# Tuning a nanobody against a DUF1659 protein

The target, a DUF1659 domain-containing protein from Bacillota: MAMENVKEKLALKLELDGGMVNGKQKILSKTFSQIKTTADDGNLHTAAKTIANLQQKSLLKVQKVETTTLINQ

The starting nanobody: QVQLVESGGGLVQAGGSLRLSCAASGITLSDYVLAWYRQDPGKQRALVARITSFGFTTYDDSVKGRFTISRDNAKNTVHLQMNSLKPEDTAVYYCNALNVDKREAYWGQGTQVTVSS

Backbone model:
């Protein structure tokens, strides 16, 4: 048996600095789904930085979230 | 027990430089977002510089080109190189470590920076 991977979904998840609210650091999460599964990691990272800059918020974390189906052939 | 301990503050003439250091114990900083904040009397702490676990840096507009944040994961430290200091840079500076996934933040005790004319 051979296993084959099929990339079905790719999402980009950003964690942004929401500022200090009542003395507590607030974190804002944004998820961008329907990203091409062939997207280059460098381009994704640059896009995340650009999005954060346009929103005037500090970028805390960037994640690529992939869903892959394992196919037994 | 988690501790963040700042050092390197003090009195310096305008135009001078200081290097702030922050050493952590009880946590490993490599997975943390690290930052320096400043606090003026009667005000909330304000972000000065931030460096993420993947190396992205963010600076307040007032310090861009003069201050540099860096991290040394092997020594479990974060630093703020402060060049071309101005009297308006006078404040208490705080080291901050944030674990984004756990929503947990740690703060140092603060170190005074005083810039004289």
């Amino acid at each position: 048996m051979a296993m084959e991977n099929v990339k079905e979904k790719l999402a980009l998840k950003l964690e942004l600095d929401g500022g200090m609210v009542n003395g507590k650091q607030k974190i804002l999460s944004k998820t961008f789904s329907q990203i091409k599964t062939t997207a280059d990691d460098g381009n994704l990272h640059t896009a995340a930085k650009t999005i954060a800059n346009l929103q005037q918020k500090s970028l805390l974390k960037v994640q690529k979230v992939e869903t892959t189906t394992l196919i037994n052939q | 027990q988690v501790q963040l301990v700042e050092s390197g503050g003090g009195l310096v003439q305008a135009g001078g430089s200081l290097r702030l250091s922050c050493a952590a114990s009880g946590i490993t900083l490599s997975d943390y977002v690290l930052a320096w904040y400043r606090q003026d009397p009667g005000k909330q702490r304000a972000l000065v510089a931030r460096i993420t676990s993947f190396g992205f840096t963010t600076y307040d507009d007032s310090v861009k080109g003069r201050f540099t944040i860096s991290r040394d994961n092997a020594k479990n430290t974060v630093h703020l190189q402060m060049n071309s200091l101005k009297p308006e840079d006078t404040a208490v500076y705080y080291c901050n470590a944030l674990n984004v996934d756990k929503r947990e933040a740690y703060w140092g005790q603060g170190t005074q920076v005083t810039v004289s004319s």

The site spans the target's strand residues Glu15, Asp17, Met20, Gln25, Ile27, Ser29, Leu60 and Lys61, its loop residues Ser58 and Leu59, and its helical His45 and Lys49. Numbering runs sequentially along each chain, not by an antibody scheme.

Every structure and binding effect here is computed rather than measured. Each step mutates the template, the best design so far.

## F56L/D101P

What happens with leucine in CDR2 and proline in CDR3? Predicted affinity holds steady. Leu56 keeps the phenylalanine's packing against the target's Leu59 but misses its His45 and Lys49, while uncharged Pro101 gives up a salt bridge to target Lys61. The contacts do not explain why these losses are tolerated, and the template stays.

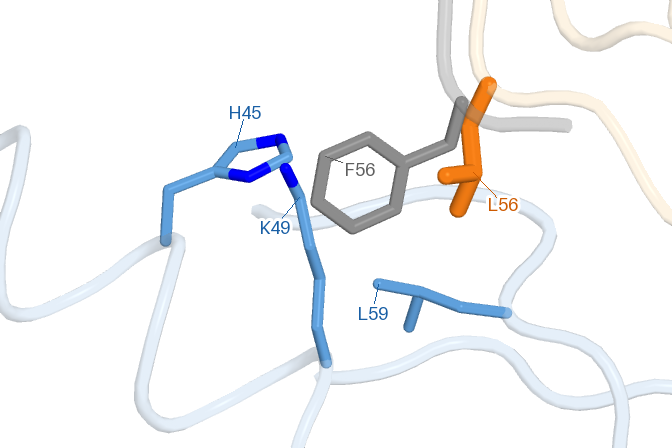
F56L near target His45, Lys49 and Leu59, with the old side chain gray, the new one orange and target residues blue. Each close-up shows one of several predicted models, with close polar atoms joined by dashes; the text counts only contacts that most of the models share.

## F54T

Can threonine stand in for a CDR2 phenylalanine? F54T leaves predicted affinity about the same. The ring lay against the target's His45, Lys61 and Val62, whereas Thr54 finds no lasting partner. The binder's Thr58 also loses a hydrogen bond, and its Arg103 a salt bridge. The ring seems dispensable, but the template is unchanged.

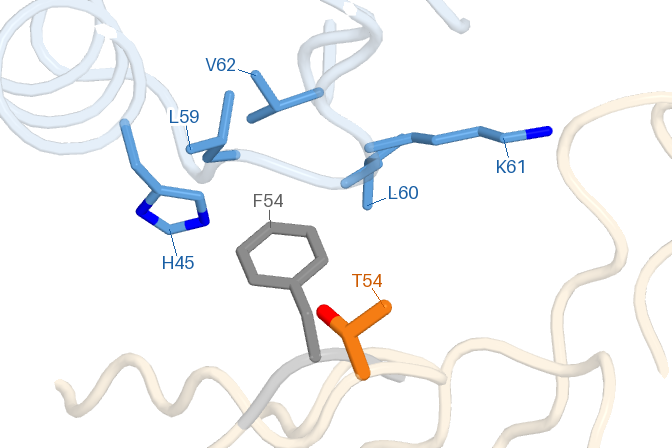
F54T with target His45, Leu59, Leu60, Lys61 and Val62.

## V33L/N96D

How does a larger CDR1 residue fare alongside a new CDR3 charge? Predicted affinity decreases sharply. Val33 packed against the target's Leu60 and Asn96 hydrogen-bonded to its Gln25, but the variant has no reliable docking position. Crowding or the added charge could be responsible.

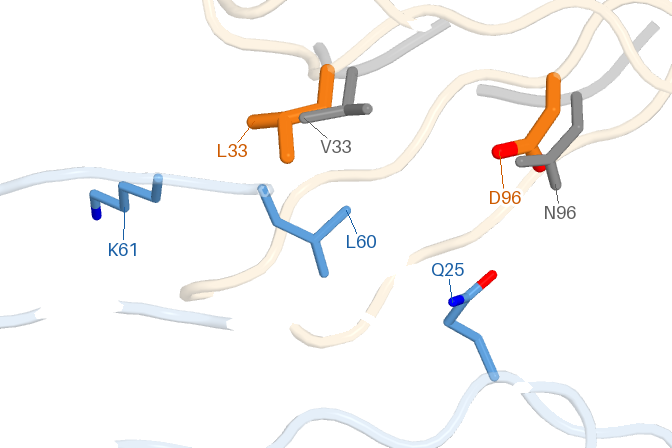
V33L/N96D with target Gln25, Leu60 and Lys61.

## N96S/V100T

What about small hydroxyl side chains in CDR3? With N96S/V100T, predicted affinity decreases, and the binding mode becomes uncertain. Serine may be too short to reach the target's Gln25, while threonine adds polarity where Val100 met target Glu15, Ile27 and Leu60. Their effects cannot be separated.

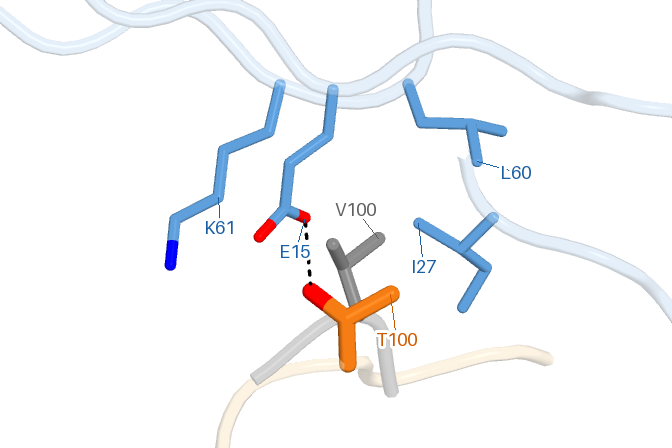
V100T with target Glu15, Ile27, Leu60 and Lys61.

## N96I

What does isoleucine do at position 96? This single mutation brings a large decrease in predicted affinity. Its branched hydrocarbon cannot reproduce the amide's hydrogen bond to the target's Gln25, and no convincing complex emerges. Asparagine's shape, polarity or both appear to matter.

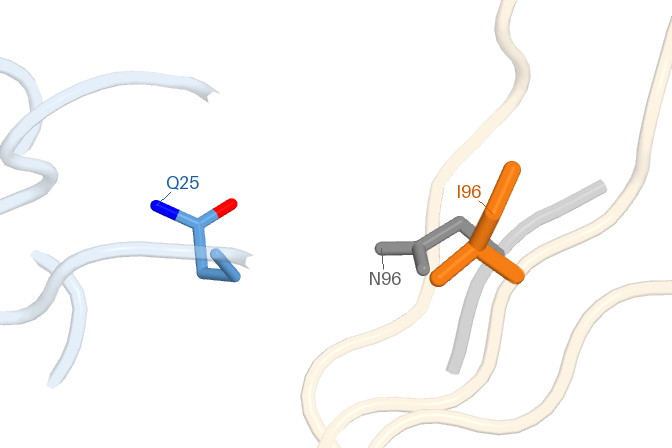
N96I beside target Gln25.

## N96R/A105L

Is there room for longer side chains at both ends of CDR3? Predicted affinity falls steeply, with no dependable placement on the target. Asn96 bonded to the target's Gln25 and Ala105 just grazed it, so extra bulk may crowd that spot, though neither mutation is isolated.

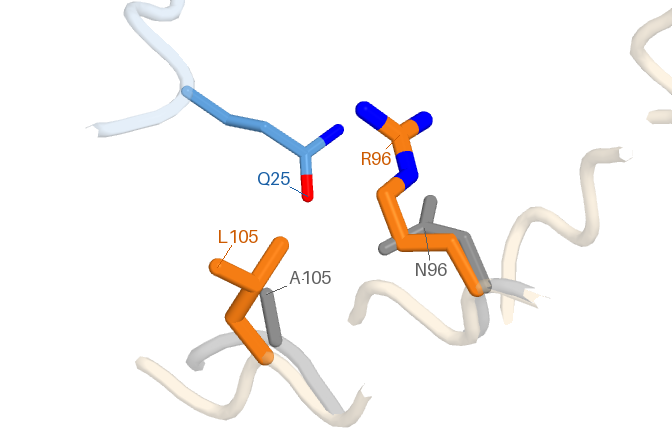
N96R/A105L, laid onto the earlier design's pose, near target Gln25.

## T52I/F54T

What if F54T is paired with a nearby isoleucine? Predicted affinity increases, and this becomes the template. Thr52 touched the target's Leu60, while the more hydrophobic Ile52 covers its Leu59 as well. Thr54 gives up the ring's wider reach but now packs against and hydrogen-bonds to target His45.

Since F54T alone was neutral, Ile52 probably makes the difference, perhaps in concert with Thr54. The gain comes even though the binder's Asn96 and Thr58 lose hydrogen bonds and its Val100 leaves target Leu60.

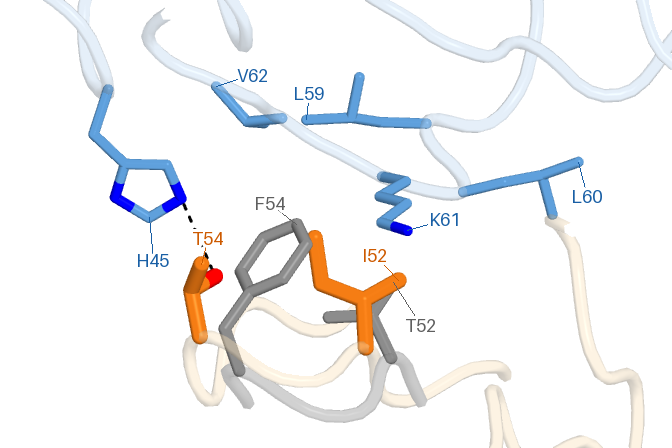
T52I/F54T with target His45, Leu59, Leu60, Lys61 and Val62.

## R50Q/R103L

How does the binder respond to replacing arginines in CDR2 and CDR3? The result is a large decrease in predicted affinity, without a trustworthy pose. Arg50 formed a salt bridge to the target's Asp17, hydrogen-bonded to its Ser58 and packed against its Leu60. Arg103 lay along target Ile27 and bonded to its backbone. Both replacements are shorter and neutral, so lost reach or charge may be the cause.

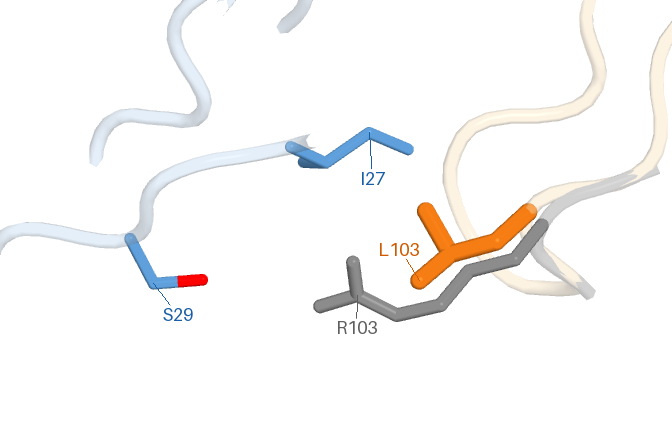
R103L, laid onto the earlier design's pose, with target Ile27 and Ser29.

## T58A

What comes of trimming CDR2's Thr58 to alanine? Predicted affinity decreases. Both side chains merely brush the target's Ser58, so the contacts offer no explanation.

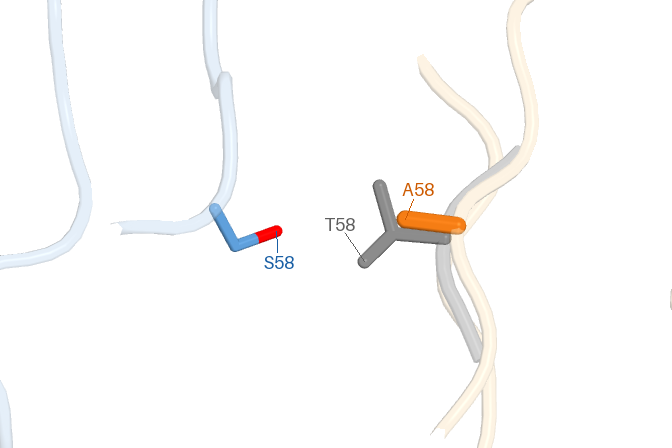
T58A beside target Ser58.

## V33F/D101W

How do aromatic rings fare in CDR1 and CDR3? Predicted affinity drops a long way, and the complex cannot be modelled reliably. Phenylalanine may overfill the space where Val33 met the target's Leu60, and tryptophan cannot keep Asp101's salt bridge to target Lys61. That bridge was lost harmlessly with F56L/D101P, making bulk the likelier problem.

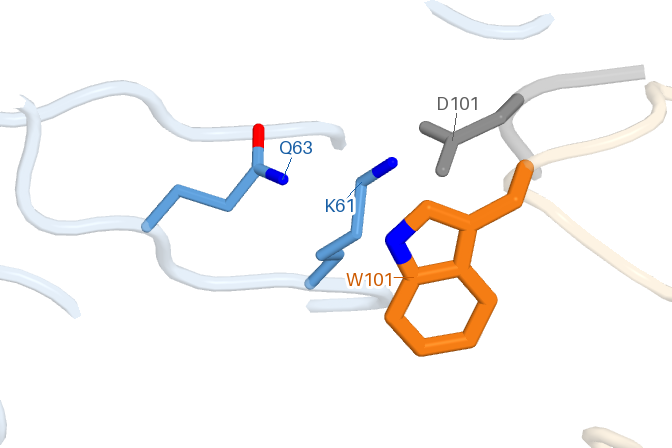
D101W with target Lys61 and Gln63.

## N99D/A105G

What do an aspartate and a glycine bring to CDR3? Together they increase predicted affinity, and both are carried forward. Position 99 has no stable target contact before or after, and Gly105 only skims the target's Gln25.

The gains lie elsewhere. The binder's Asn96 recovers its hydrogen bond to target Gln25, and Arg103 regains a salt bridge to target Glu15 and a hydrogen bond to target Ser29. The loop may settle into a better shape, though neither mutation can take sole credit.

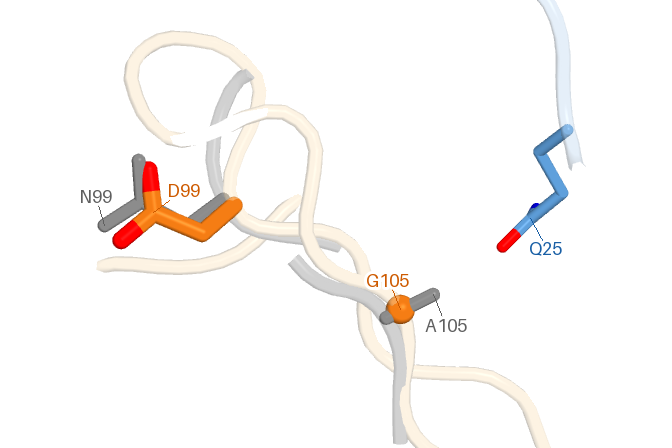
N99D/A105G near target Gln25.

## F56R

Does arginine suit position 56 in CDR2? F56R decreases predicted affinity. It trades the ring's packing against the target's Lys49 and Leu59 for a hydrogen bond to that leucine's backbone. The binder's Val33 and Ile52 also come away from the target leucines, although Tyr37 and Val100 gain some packing. Leucine was tolerated here in a pair, which suggests a preference for nonpolar side chains.

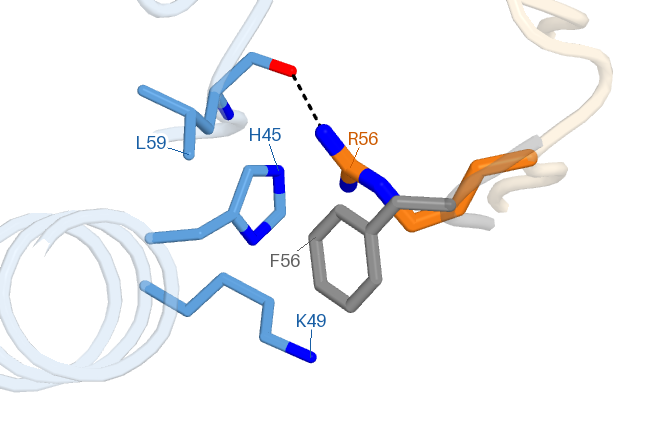
F56R with target His45, Lys49 and Leu59.

## I52Q/R103M

What follows from glutamine in CDR2 and methionine in CDR3? There is a steep decrease in predicted affinity, and no well-defined pose. Glutamine puts a polar amide where Ile52 covered the target's Leu59 and Leu60. Methionine can mimic arginine's stalk but not its bonds to target Glu15, Ser29 and the Ile27 backbone. Either loss could matter.

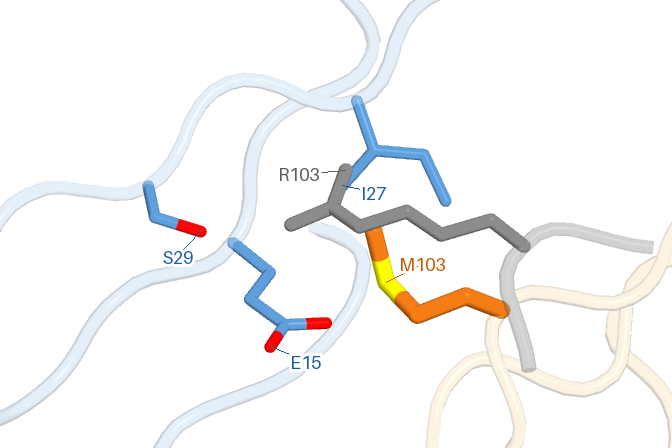
R103M with target Glu15, Ile27 and Ser29.

## V33P

How does proline behave in CDR1? Predicted affinity increases, making V33P part of the template. Like valine, Pro33 packs against the target's Leu60, and its compact ring may also steady the loop.

Elsewhere, the binder's Gln44 gains a hydrogen bond to the backbone of target Gly23, Leu98 reaches target Gln25, and Val100 rests on target Leu60. Arg103 loses its salt bridge and Arg50 some packing, suggesting a small shift across the interface.

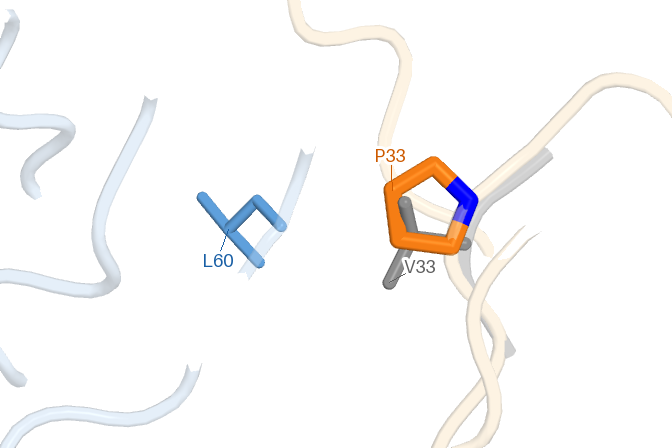
V33P beside target Leu60.

## I52L/N96L

What if positions 52 and 96 both become leucine? Predicted affinity decreases greatly, leaving the binding mode unresolved. Leu52 is still hydrophobic but branches differently from the isoleucine that met the target's Leu59 and Leu60. Leu96 cannot hydrogen-bond to target Gln25. The N96I result makes position 96 a suspect, without clearing position 52.

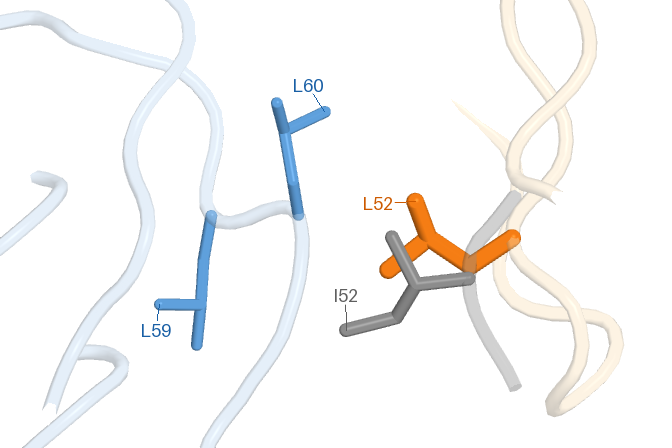
I52L with target Leu59 and Leu60.

## P33V/T54D

What happens when valine returns to CDR1 and CDR2 takes an aspartate? Predicted affinity goes down. Val33 still touches the target's Leu60, and Asp54 keeps the hydrogen bond to target His45 but loses threonine's packing. The Gln44 and Leu98 contacts that arrived with the binder's proline disappear, and Ile52 leaves target Leu59, though Arg103's salt bridge returns. Undoing V33P could explain the decrease by itself.

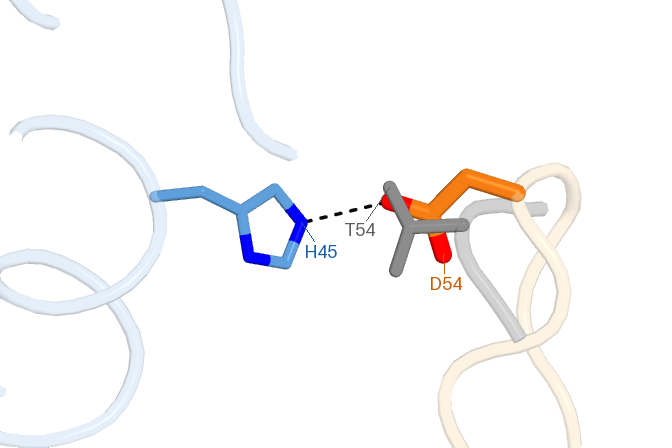
T54D beside target His45.

## V100I

Does one more carbon at CDR3 position 100 matter? Predicted affinity is essentially unchanged, so valine stays. Ile100 keeps the packing against the target's Glu15, Ile27 and Leu60 and extends to its Lys61. Meanwhile the binder's Asp101 loses its salt bridge to that lysine and Gln44 loses packing against target Met20, perhaps cancelling any benefit.

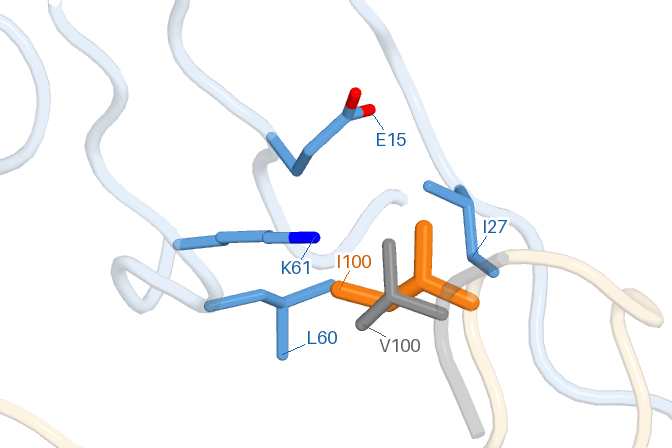
V100I with target Glu15, Ile27, Leu60 and Lys61.

## T58L

How does leucine compare with threonine at position 58? T58L decreases predicted affinity. Both pack against the target's Ser58, but the binder's Gln44 now loses touch with target Met20 and Gly23. As alanine also fared worse, threonine's hydroxyl or branched shape may help position the nanobody.

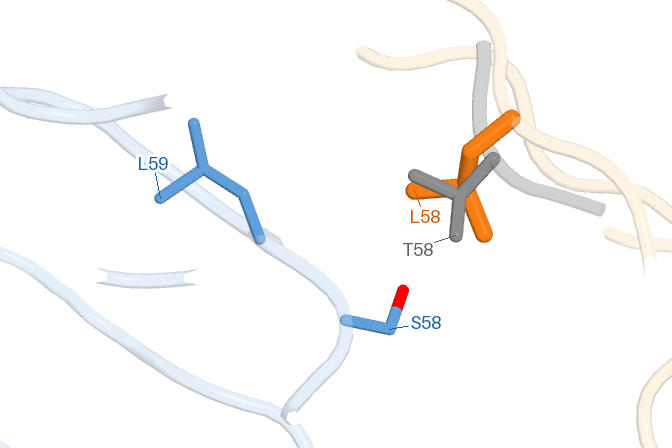
T58L with target Ser58 and Leu59.

## R50Y/V100Y

What do tyrosines do at positions 50 and 100? A large decrease in predicted affinity follows, with no credible docked arrangement. Tyr50 cannot keep arginine's salt bridge to the target's Asp17, and Tyr100 may be too bulky for valine's place among target Glu15, Ile27 and Leu60. The pair does not reveal which matters more.

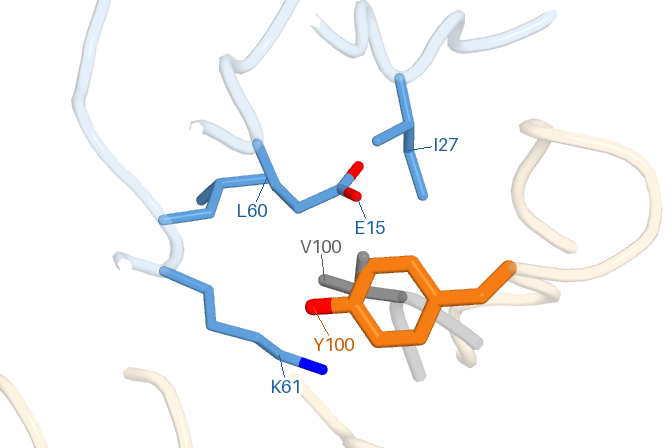
V100Y with target Glu15, Ile27, Leu60 and Lys61.

## V33P/T52I/F54T/N99D/A105G

The best design overall carries these five mutations: QVQLVESGGGLVQAGGSLRLSCAASGITLSDYPLAWYRQDPGKQRALVARIISTGFTTYDDSVKGRFTISRDNAKNTVHLQMNSLKPEDTAVYYCNALDVDKREGYWGQGTQVTVSS

Its predicted affinity is far higher than the starting nanobody's, although confidence in the modelled interface is only moderate.

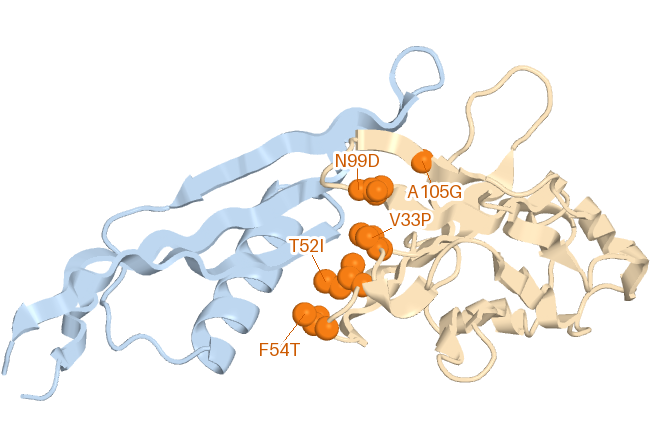
The final complex, with the target pale blue, the binder pale orange and side chains that differ from the start as orange spheres.

## What this target wants from a binder

The predictions favor close-fitting nonpolar side chains around the target's Leu59, Leu60 and Ile27. On the binder, that means proline at 33, isoleucine at 52, phenylalanine or possibly leucine at 56, leucine at 98, and valine or isoleucine at 100. Framework Tyr37, Gln44 and Trp107 cover the target's Met20 and Gln25 region, though none was varied.

Around this core, the predictions favor keeping the binder's Arg50 opposite target Asp17 and Arg103 along target Ile27 and Ser29, although both were only replaced in paired mutations. They also favor Asn96 facing target Gln25. Every variant lacking it fares worse, yet one improvement lost its hydrogen bond, so its size and shape probably count too. Threonine suits binder position 58 and works at 54 alongside Ile52, while Asp99 with Gly105 appears to help indirectly. Asp101's salt bridge seems optional.

The models argue against replacing the binder's Asn96 or Thr58, or putting arginine at 56. With less certainty, they also disfavor removing the interface arginines or adding bulky side chains at 33, 100, 101 and 105.